# Mutating a nanobody against an EfeO-type cupredoxin-like domain

The starting design is a 125-residue nanobody (VHH) modelled against an EfeO-type cupredoxin-like domain-containing protein from Pseudomonadota. All structures and outcomes here are computed, not measured.

Starting design: QVQLQESGGGLVQPGGSLRLSCAASGFTFSTYYMSWVRQAPGEGREWVSYISWDGSTIYYADSVKGRFTIARDNVKNTLYLLMDSLKSDDTAVYYCARLFVDDDDDAPRRRRKVWGQGTQVTVSS

Target: MLMLFLIATDVVAQTPEFEIEIREHLFYPSELRIPAGQKIKLIIRNLDATPEEFESYELNREKVIVGNSQGIVFIGPLKAGEYPFFGEFNPKTAQGKVIVE

Computed backbone of the complex, before any changes:
Amino acid sequence: MLMLFLIATDVVAQTPEFEIEIREHLFYPSELRIPAGQKIKLIIRNLDATPEEFESYELNREKVIVGNSQGIVFIGPLKAGEYPFFGEFNPKTAQGKVIVE
Amino acid sequence: QVQLQESGGGLVQPGGSLRLSCAASGFTFSTYYMSWVRQAPGEGREWVSYISWDGSTIYYADSVKGRFTIARDNVKNTLYLLMDSLKSDDTAVYYCARLFVDDDDDAPRRRRKVWGQGTQVTVSS
Repeated sequence: MLMLFLIATDVVAQTPEFEIEIREHLFYPSELRIPAGQKIKLIIRNLDATPEEFESYELNREKVIVGNSQGIVFIGPLKAGEYPFFGEFNPKTAQGKVIVE
Repeated sequence: QVQLQESGGGLVQPGGSLRLSCAASGFTFSTYYMSWVRQAPGEGREWVSYISWDGSTIYYADSVKGRFTIARDNVKNTLYLLMDSLKSDDTAVYYCARLFVDDDDDAPRRRRKVWGQGTQVTVSS
């Protein structure tokens, strides 16, 4: 009687969400794996007191996240591949990539 | 053309005071966060302070908290940094920079980082 709704829940599950933290001018995780062909919601939590700018040439995205706050960045749909990102305000330490599969 | 022009730097003894100004033109000053960033010789840039568009949110680095005061005048399009109790560690070039903070979660890269040429502050005997 009740196992017929698996397809309905999949239709309601909209944009996958992934979380990145900024701490001590580093991204955690520094390598983030996401599915190809879907719009993705990145939630970036800045746990540092200083501002940071999530930035990527390949994703064509930039977002300033002031200290002790969070920001949302939508990306994709993307082809499979690697998409580097960095912290514009701490580029020597704040580095990472999105790995799209 | 967007411009930020700092002034008010100089040579001062330890314990002294300076008032930095940043004149802004070519953009709607009152819709941006504004900031002070400094760079000492051979060092990376350090955020000193930022202030929200209406002044309701202010940040100070721990190294300057209690000694520096950021302020803005949205009528004169001017940002200020009042520096008291200066130490030799405060020696740096001080840059005024606008900080592009918005709620657009789909924003493409805009390459609109704007800061001035800087003003030198030297705290020494």

Numbering is sequential along each chain rather than by an antibody scheme, and residues are the binder's unless marked as the target's.

Y33 in CDR1, framework W47, and Y50 and Y59 in CDR2 cover target loop residues A49, T50, P51, V66 and F89. CDR3 runs along the target strand from N60 to V64. Its D105 and D106 pair with basic target side chains, while R109 and K113 meet target glutamates. This design is the first template, the running best against which each mutant is compared.

## Y50N/F100Y/D105K/R109L

Y50N/F100Y/D105K/R109L comes out behind in the prediction and cannot be placed reliably. Leucine cannot keep the salt bridge from R109 to target E55, and K105 puts a positive charge where aspartate paired with target K63. The Y50 ring also leaves target P51 and V66, so several causes are plausible.

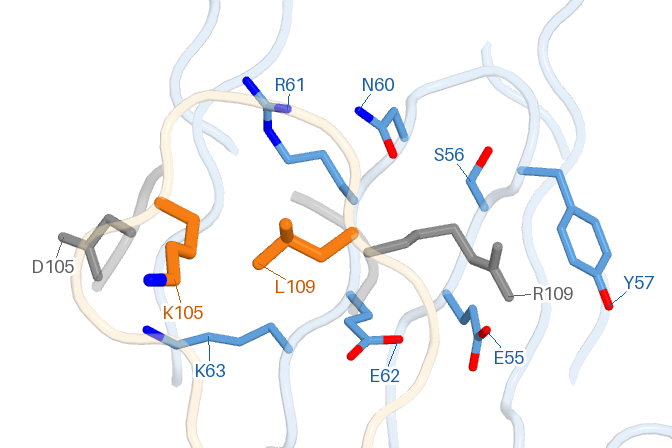
R109L and D105K laid onto the template's pose near target E55, N60 and K63, with old side chains gray, new ones orange and target residues blue. Each close-up shows one of several predicted models, with close polar atoms joined by dashes; only those that persist from model to model count as bonds in the text.

## D105L/P108N

With D105L/P108N in CDR3, the modelled interface deteriorates and the pose becomes uncertain. In the template, D105 pairs with target K63 and lies against target I72 and F74, while P108 only grazes target N60 and R61. Losing either the charge or proline's rigidity could be responsible.

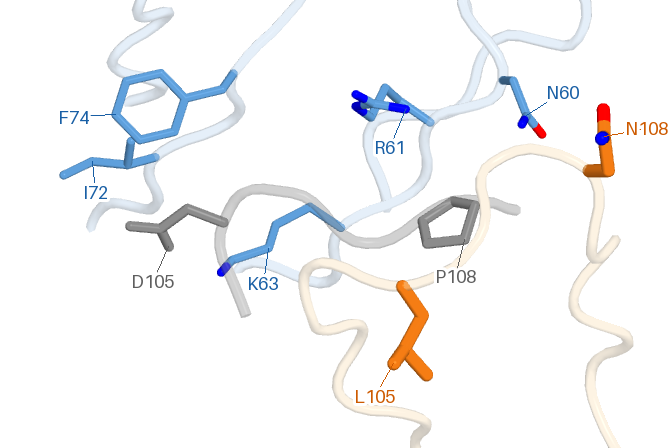
D105L and P108N laid onto the template's pose, with target N60, R61, K63, I72 and F74.

## F100I

F100I comes out level, and the template stays. Either side chain at this CDR3 position merely brushes target V64. A salt bridge appears between R110 and target E62 without a clear predicted benefit.

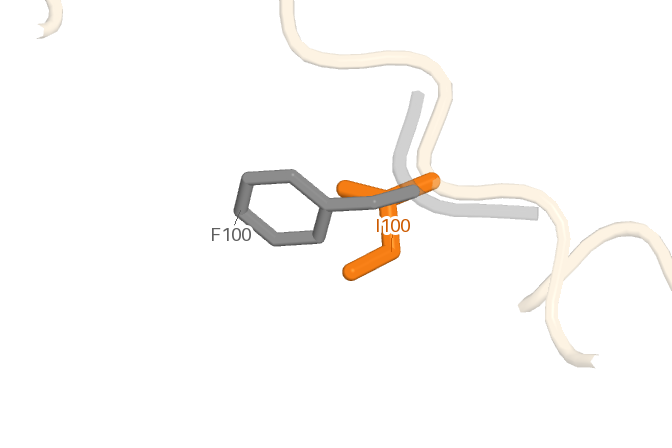
F100I, with no target residue near enough to draw.

## V101L/D104Q/A107Y/R109W

The prediction puts V101L/D104Q/A107Y/R109W behind, with no dependable pose. V101 rests on target V64 in the template, while D104 and A107 hardly reach the target. Tryptophan cannot replace the R109 salt bridge to target E55, and the new aromatic rings may crowd CDR3 against the strand.

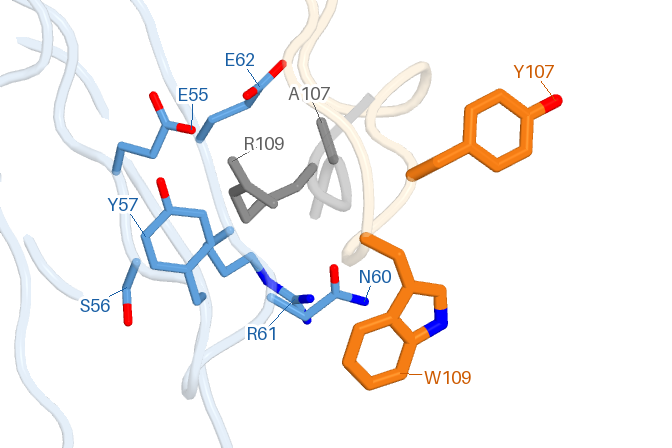
R109W and A107Y laid onto the template's pose beside target E55, Y57, N60 and R61.

## Y59F/D102F/D106V/P108L

Y59F/D102F/D106V/P108L falls behind, and its placement is unresolved. Valine cannot form the salt bridges that D106 makes with target K39 and R61. The mutant also alters the ring lying on target A49 and T50 and strips another charge and a proline from CDR3, so no single cause stands out.

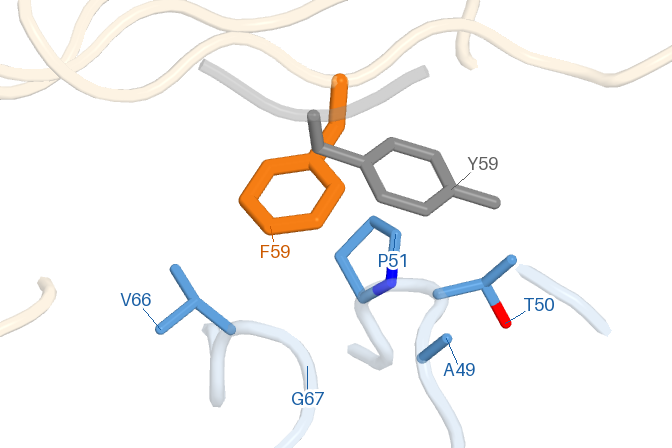
Y59F with target A49, T50, P51, V66 and G67.

## T31N

T31N leaves the prediction essentially unchanged and is not kept. Neither residue at this CDR1 position makes lasting contact with the target.

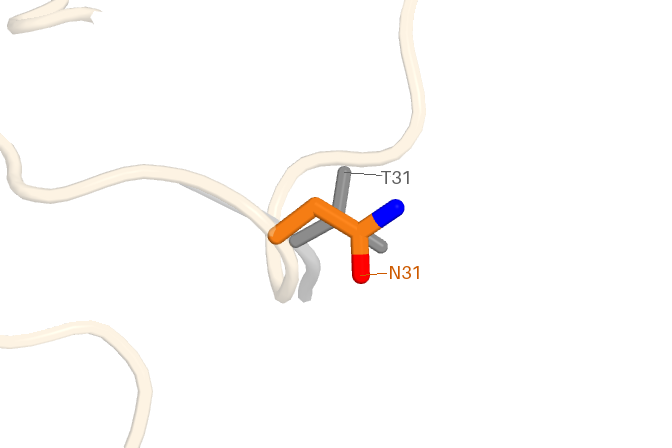
T31N, with no target residue within drawing range.

## M34D/F100D/A107S/R110G

M34D/F100D/A107S/R110G comes out ahead in the prediction and becomes the template. Where A107 only skimmed the strand, S107 makes a backbone-to-backbone hydrogen bond with target E62 and rests against target K63. G110 loses the backbone bond that R110 made to target E62, and D106 lets go of target K39 and F74.

Position 34 in CDR1 still has no steady contact, and position 100 remains marginal. CDR3 may be settling more favorably along the strand, but no one mutation can take the credit.

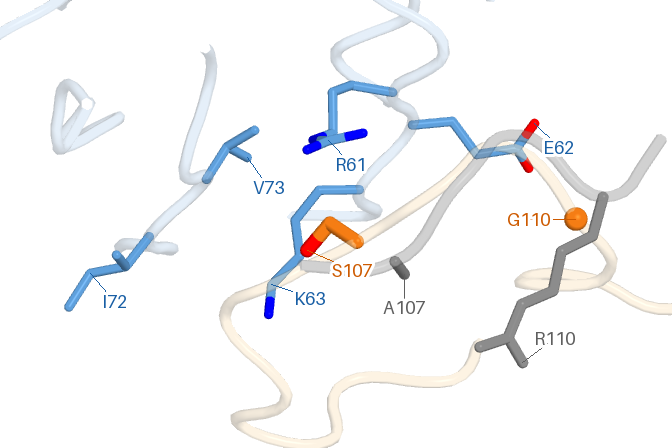
A107S and R110G with target R61, E62, K63, I72 and V73.

## S107D/P108H

The modelled interface deteriorates with S107D/P108H, leaving no trustworthy pose. Aspartate brings a negative charge to where serine bonds with target E62, which may cause repulsion. Replacing the lightly contacting proline may also loosen the loop.

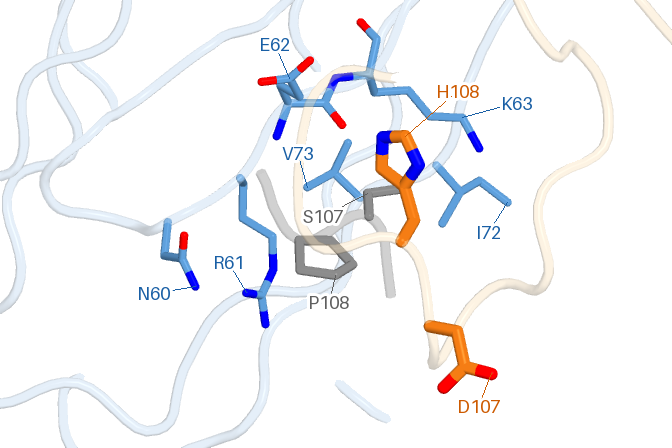
S107D and P108H laid onto the template's pose near target N60, R61, E62 and K63.

## Y59V/V101N/D105V/D106Q

Y59V/V101N/D105V/D106Q ends up behind in the prediction. Q106 hydrogen-bonds to target R61 but lacks the salt bridge, and V105 keeps its backbone bond to target F74 while losing target I72. V59 trades target A49 for P51, and N101 loses a faint contact. Backbone bonds from D104 to target K63 and from R109 to target N60 also go, suggesting a generally looser CDR3.

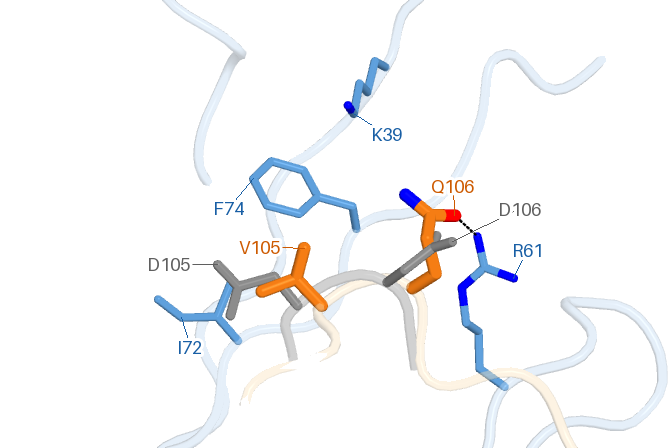
D105V and D106Q with target K39, R61, I72 and F74.

## P108N

P108N alone comes out behind. Unlike the lightly touching proline, asparagine hydrogen-bonds with target R61 and G76. However, the pose shifts: although Y59 and L99 gain contacts, D106 loses its salt bridge to target R61, D105 its packing on target F74, and D104 its backbone bond to target K63. Proline probably contributes by shaping the loop.

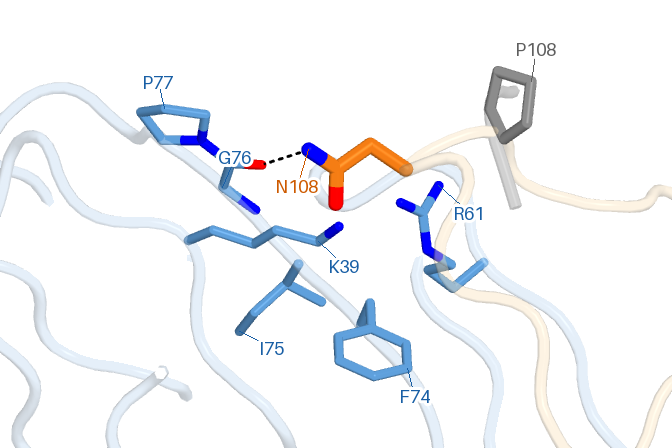
P108N with the old binder laid onto the new pose, near target K39, R61, F74 and G76.

## Y33M/Y50D/G110A/R112S

With Y33M/Y50D/G110A/R112S the modelled interface deteriorates sharply, and no reliable pose remains. The rings covering target V66 and P51 are removed, along with the Y50 side chain's hydrogen bonds to the backbone of target A49 and G67. Aspartate seems a poor match for this largely nonpolar patch, though the mutations at 110 and 112, beside target E62, may contribute.

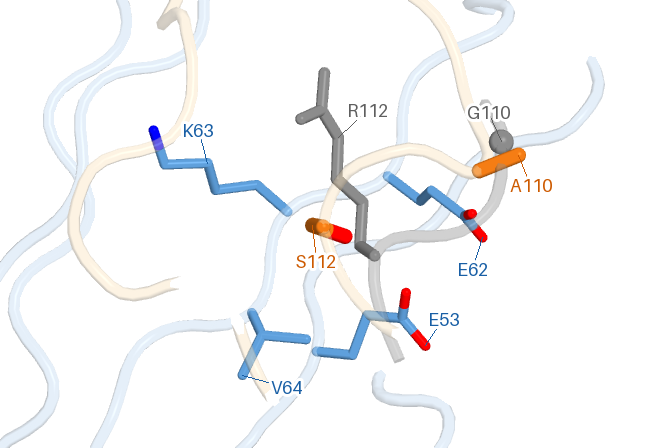
R112S and G110A with target E53, E62, K63 and V64.

## Y33L/Y59E/S107Y/R109Y

Y33L/Y59E/S107Y/R109Y lands far behind in the prediction, without a settled placement. It takes aromatic rings off the target loops and adds them along the strand, where S107 fits closely and R109 bridges to target E55 and E62. Both regions plausibly suffer.

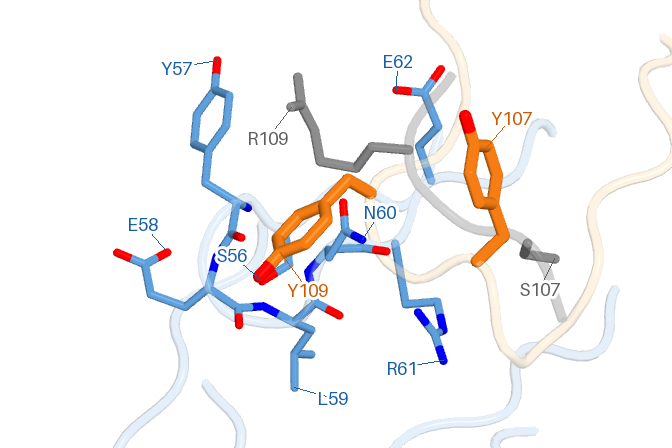
R109Y and S107Y laid onto the template's pose near target Y57, N60, R61 and E62.

## Y59F/D105E/R109H/R112F

Y59F/D105E/R109H/R112F also comes out far behind, its pose undetermined. The mutations at 59 and 105 are chemically mild, whereas the others remove arginines next to target E62. Histidine is shorter and mostly neutral, so it probably cannot sustain the R109 salt bridges.

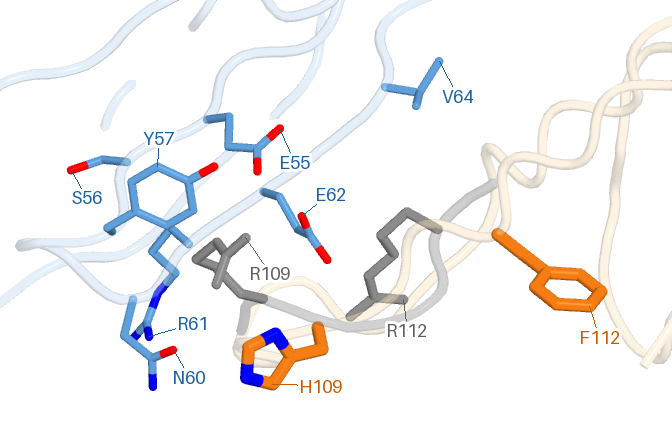
R109H and R112F with target E55, Y57, N60, E62 and V64.

## D100V

D100V puts the design behind in the prediction. Aspartate only grazes target V64, and valine has no steady contact. Elsewhere, D106 regains target K39 and F74, but backbone bonds from S107 to target E62 and from D104 to target K63 disappear. This partly reverses the changes that arrived with D100, suggesting that aspartate favors a loop shape that the hydrophobic residues tried here do not.

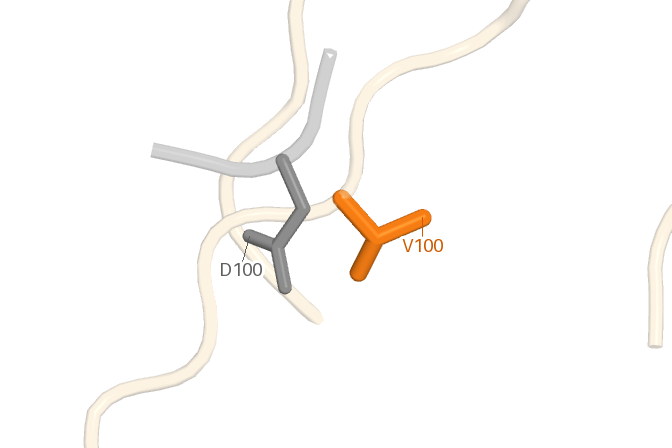
D100V, with no target residue close enough to show.

## Y33V

Under Y33V the modelled interface deteriorates, and the binder cannot be placed with confidence. Tyrosine lies against target V66, and valine is probably too short to take over. This single mutation shows that the position matters to the prediction in its own right.

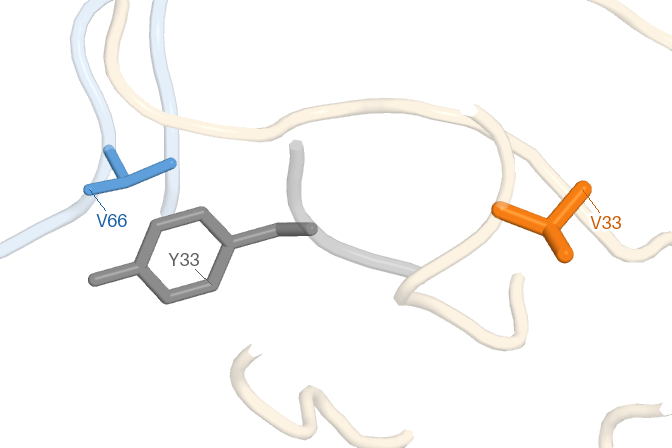
Y33V laid onto the template's pose beside target V66.

## D102R

The modelled interface improves with D102R, which joins the template. Both residues at this CDR3 position bond to target K63 through their backbone. Y50 gains contact with target V66, but D104 loses its backbone bond to target K63, and the positive R112 now sits near that same lysine. These contacts do not readily explain the gain.

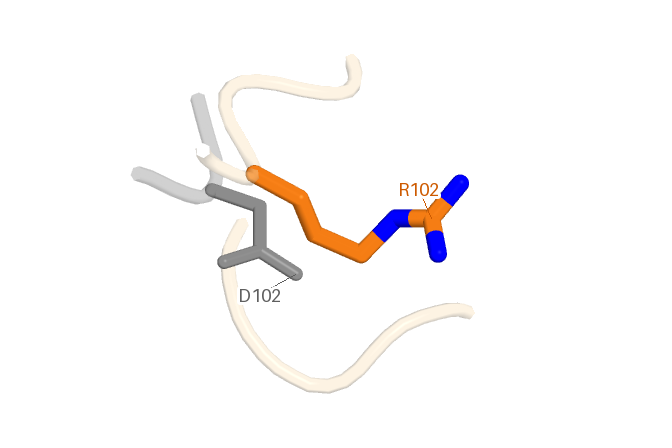
D102R, with no target residue near enough to appear.

## D105L/R112A

D105L/R112A comes out far ahead in the prediction, and both mutations are kept. Alanine preserves the contact with target E62 while removing the like charge near target K63. D105 by now scarcely reaches target F74, and L105 makes no steady contact. V101 gains a backbone bond to target K63, S107 settles against that lysine, and D103 bonds to the backbone of target I72.

Relief of repulsion is a plausible reason, but neither mutation is tested alone. D105L earlier fell behind on another template, paired with P108N, which is unfavorable by itself.

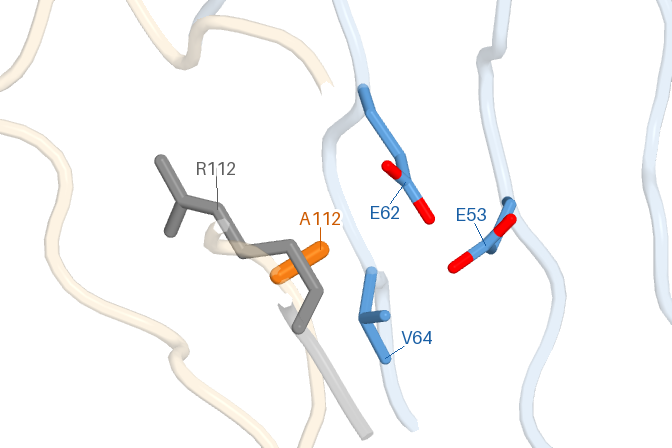
R112A with target E53, E62 and V64.

## The resulting design

The best design carries M34D/F100D/D102R/D105L/A107S/R110G/R112A. It comes out far ahead of the start in the prediction, with a confidently modelled interface.

Final design: QVQLQESGGGLVQPGGSLRLSCAASGFTFSTYYDSWVRQAPGEGREWVSYISWDGSTIYYADSVKGRFTIARDNVKNTLYLLMDSLKSDDTAVYYCARLDVRDDLDSPRGRAKVWGQGTQVTVSS

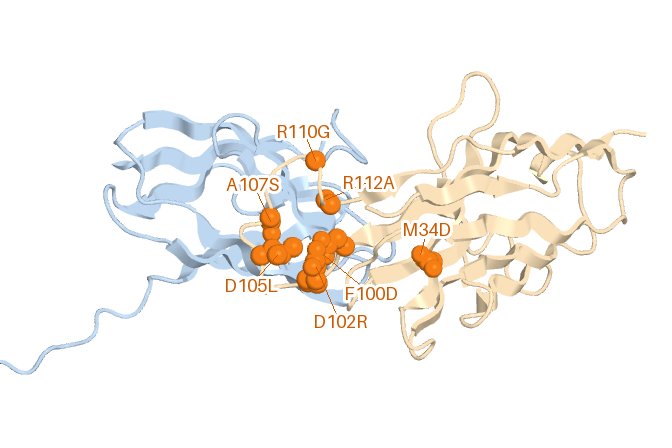
The whole final complex, with the target pale blue, the binder pale orange and side chains that differ from the start as orange spheres.

## What this target wants from a binder

The predictions favor aromatic cover on the target loops: Y33 on target V66, W47 on target P51 and F89, Y50 on target P51 with hydrogen bonds to nearby backbone, and Y59 on target A49 and T50. Every mutant replacing one of these tyrosines falls behind, although only Y33 is tested alone.

Along target R61 to K63, they favor a CDR3 that bonds through its backbone at 101, 102, 106, 107 and 110. The best design has small residues at 107, 110 and 112. Arginine is preferred to aspartate at 102, and D100 and P108 appear to support the loop's shape despite little direct contact.

The favored charges are complementary: R109 meets target E55, K113 meets target E53, E62 and E88, and D103 meets target K63. The predictions argue against shrinking Y33, replacing P108 or putting valine in place of D100. Less directly, from combined mutations, they also argue against replacing R109, putting bulk or negative charge at 107, and leaving a positive side chain close to target K63.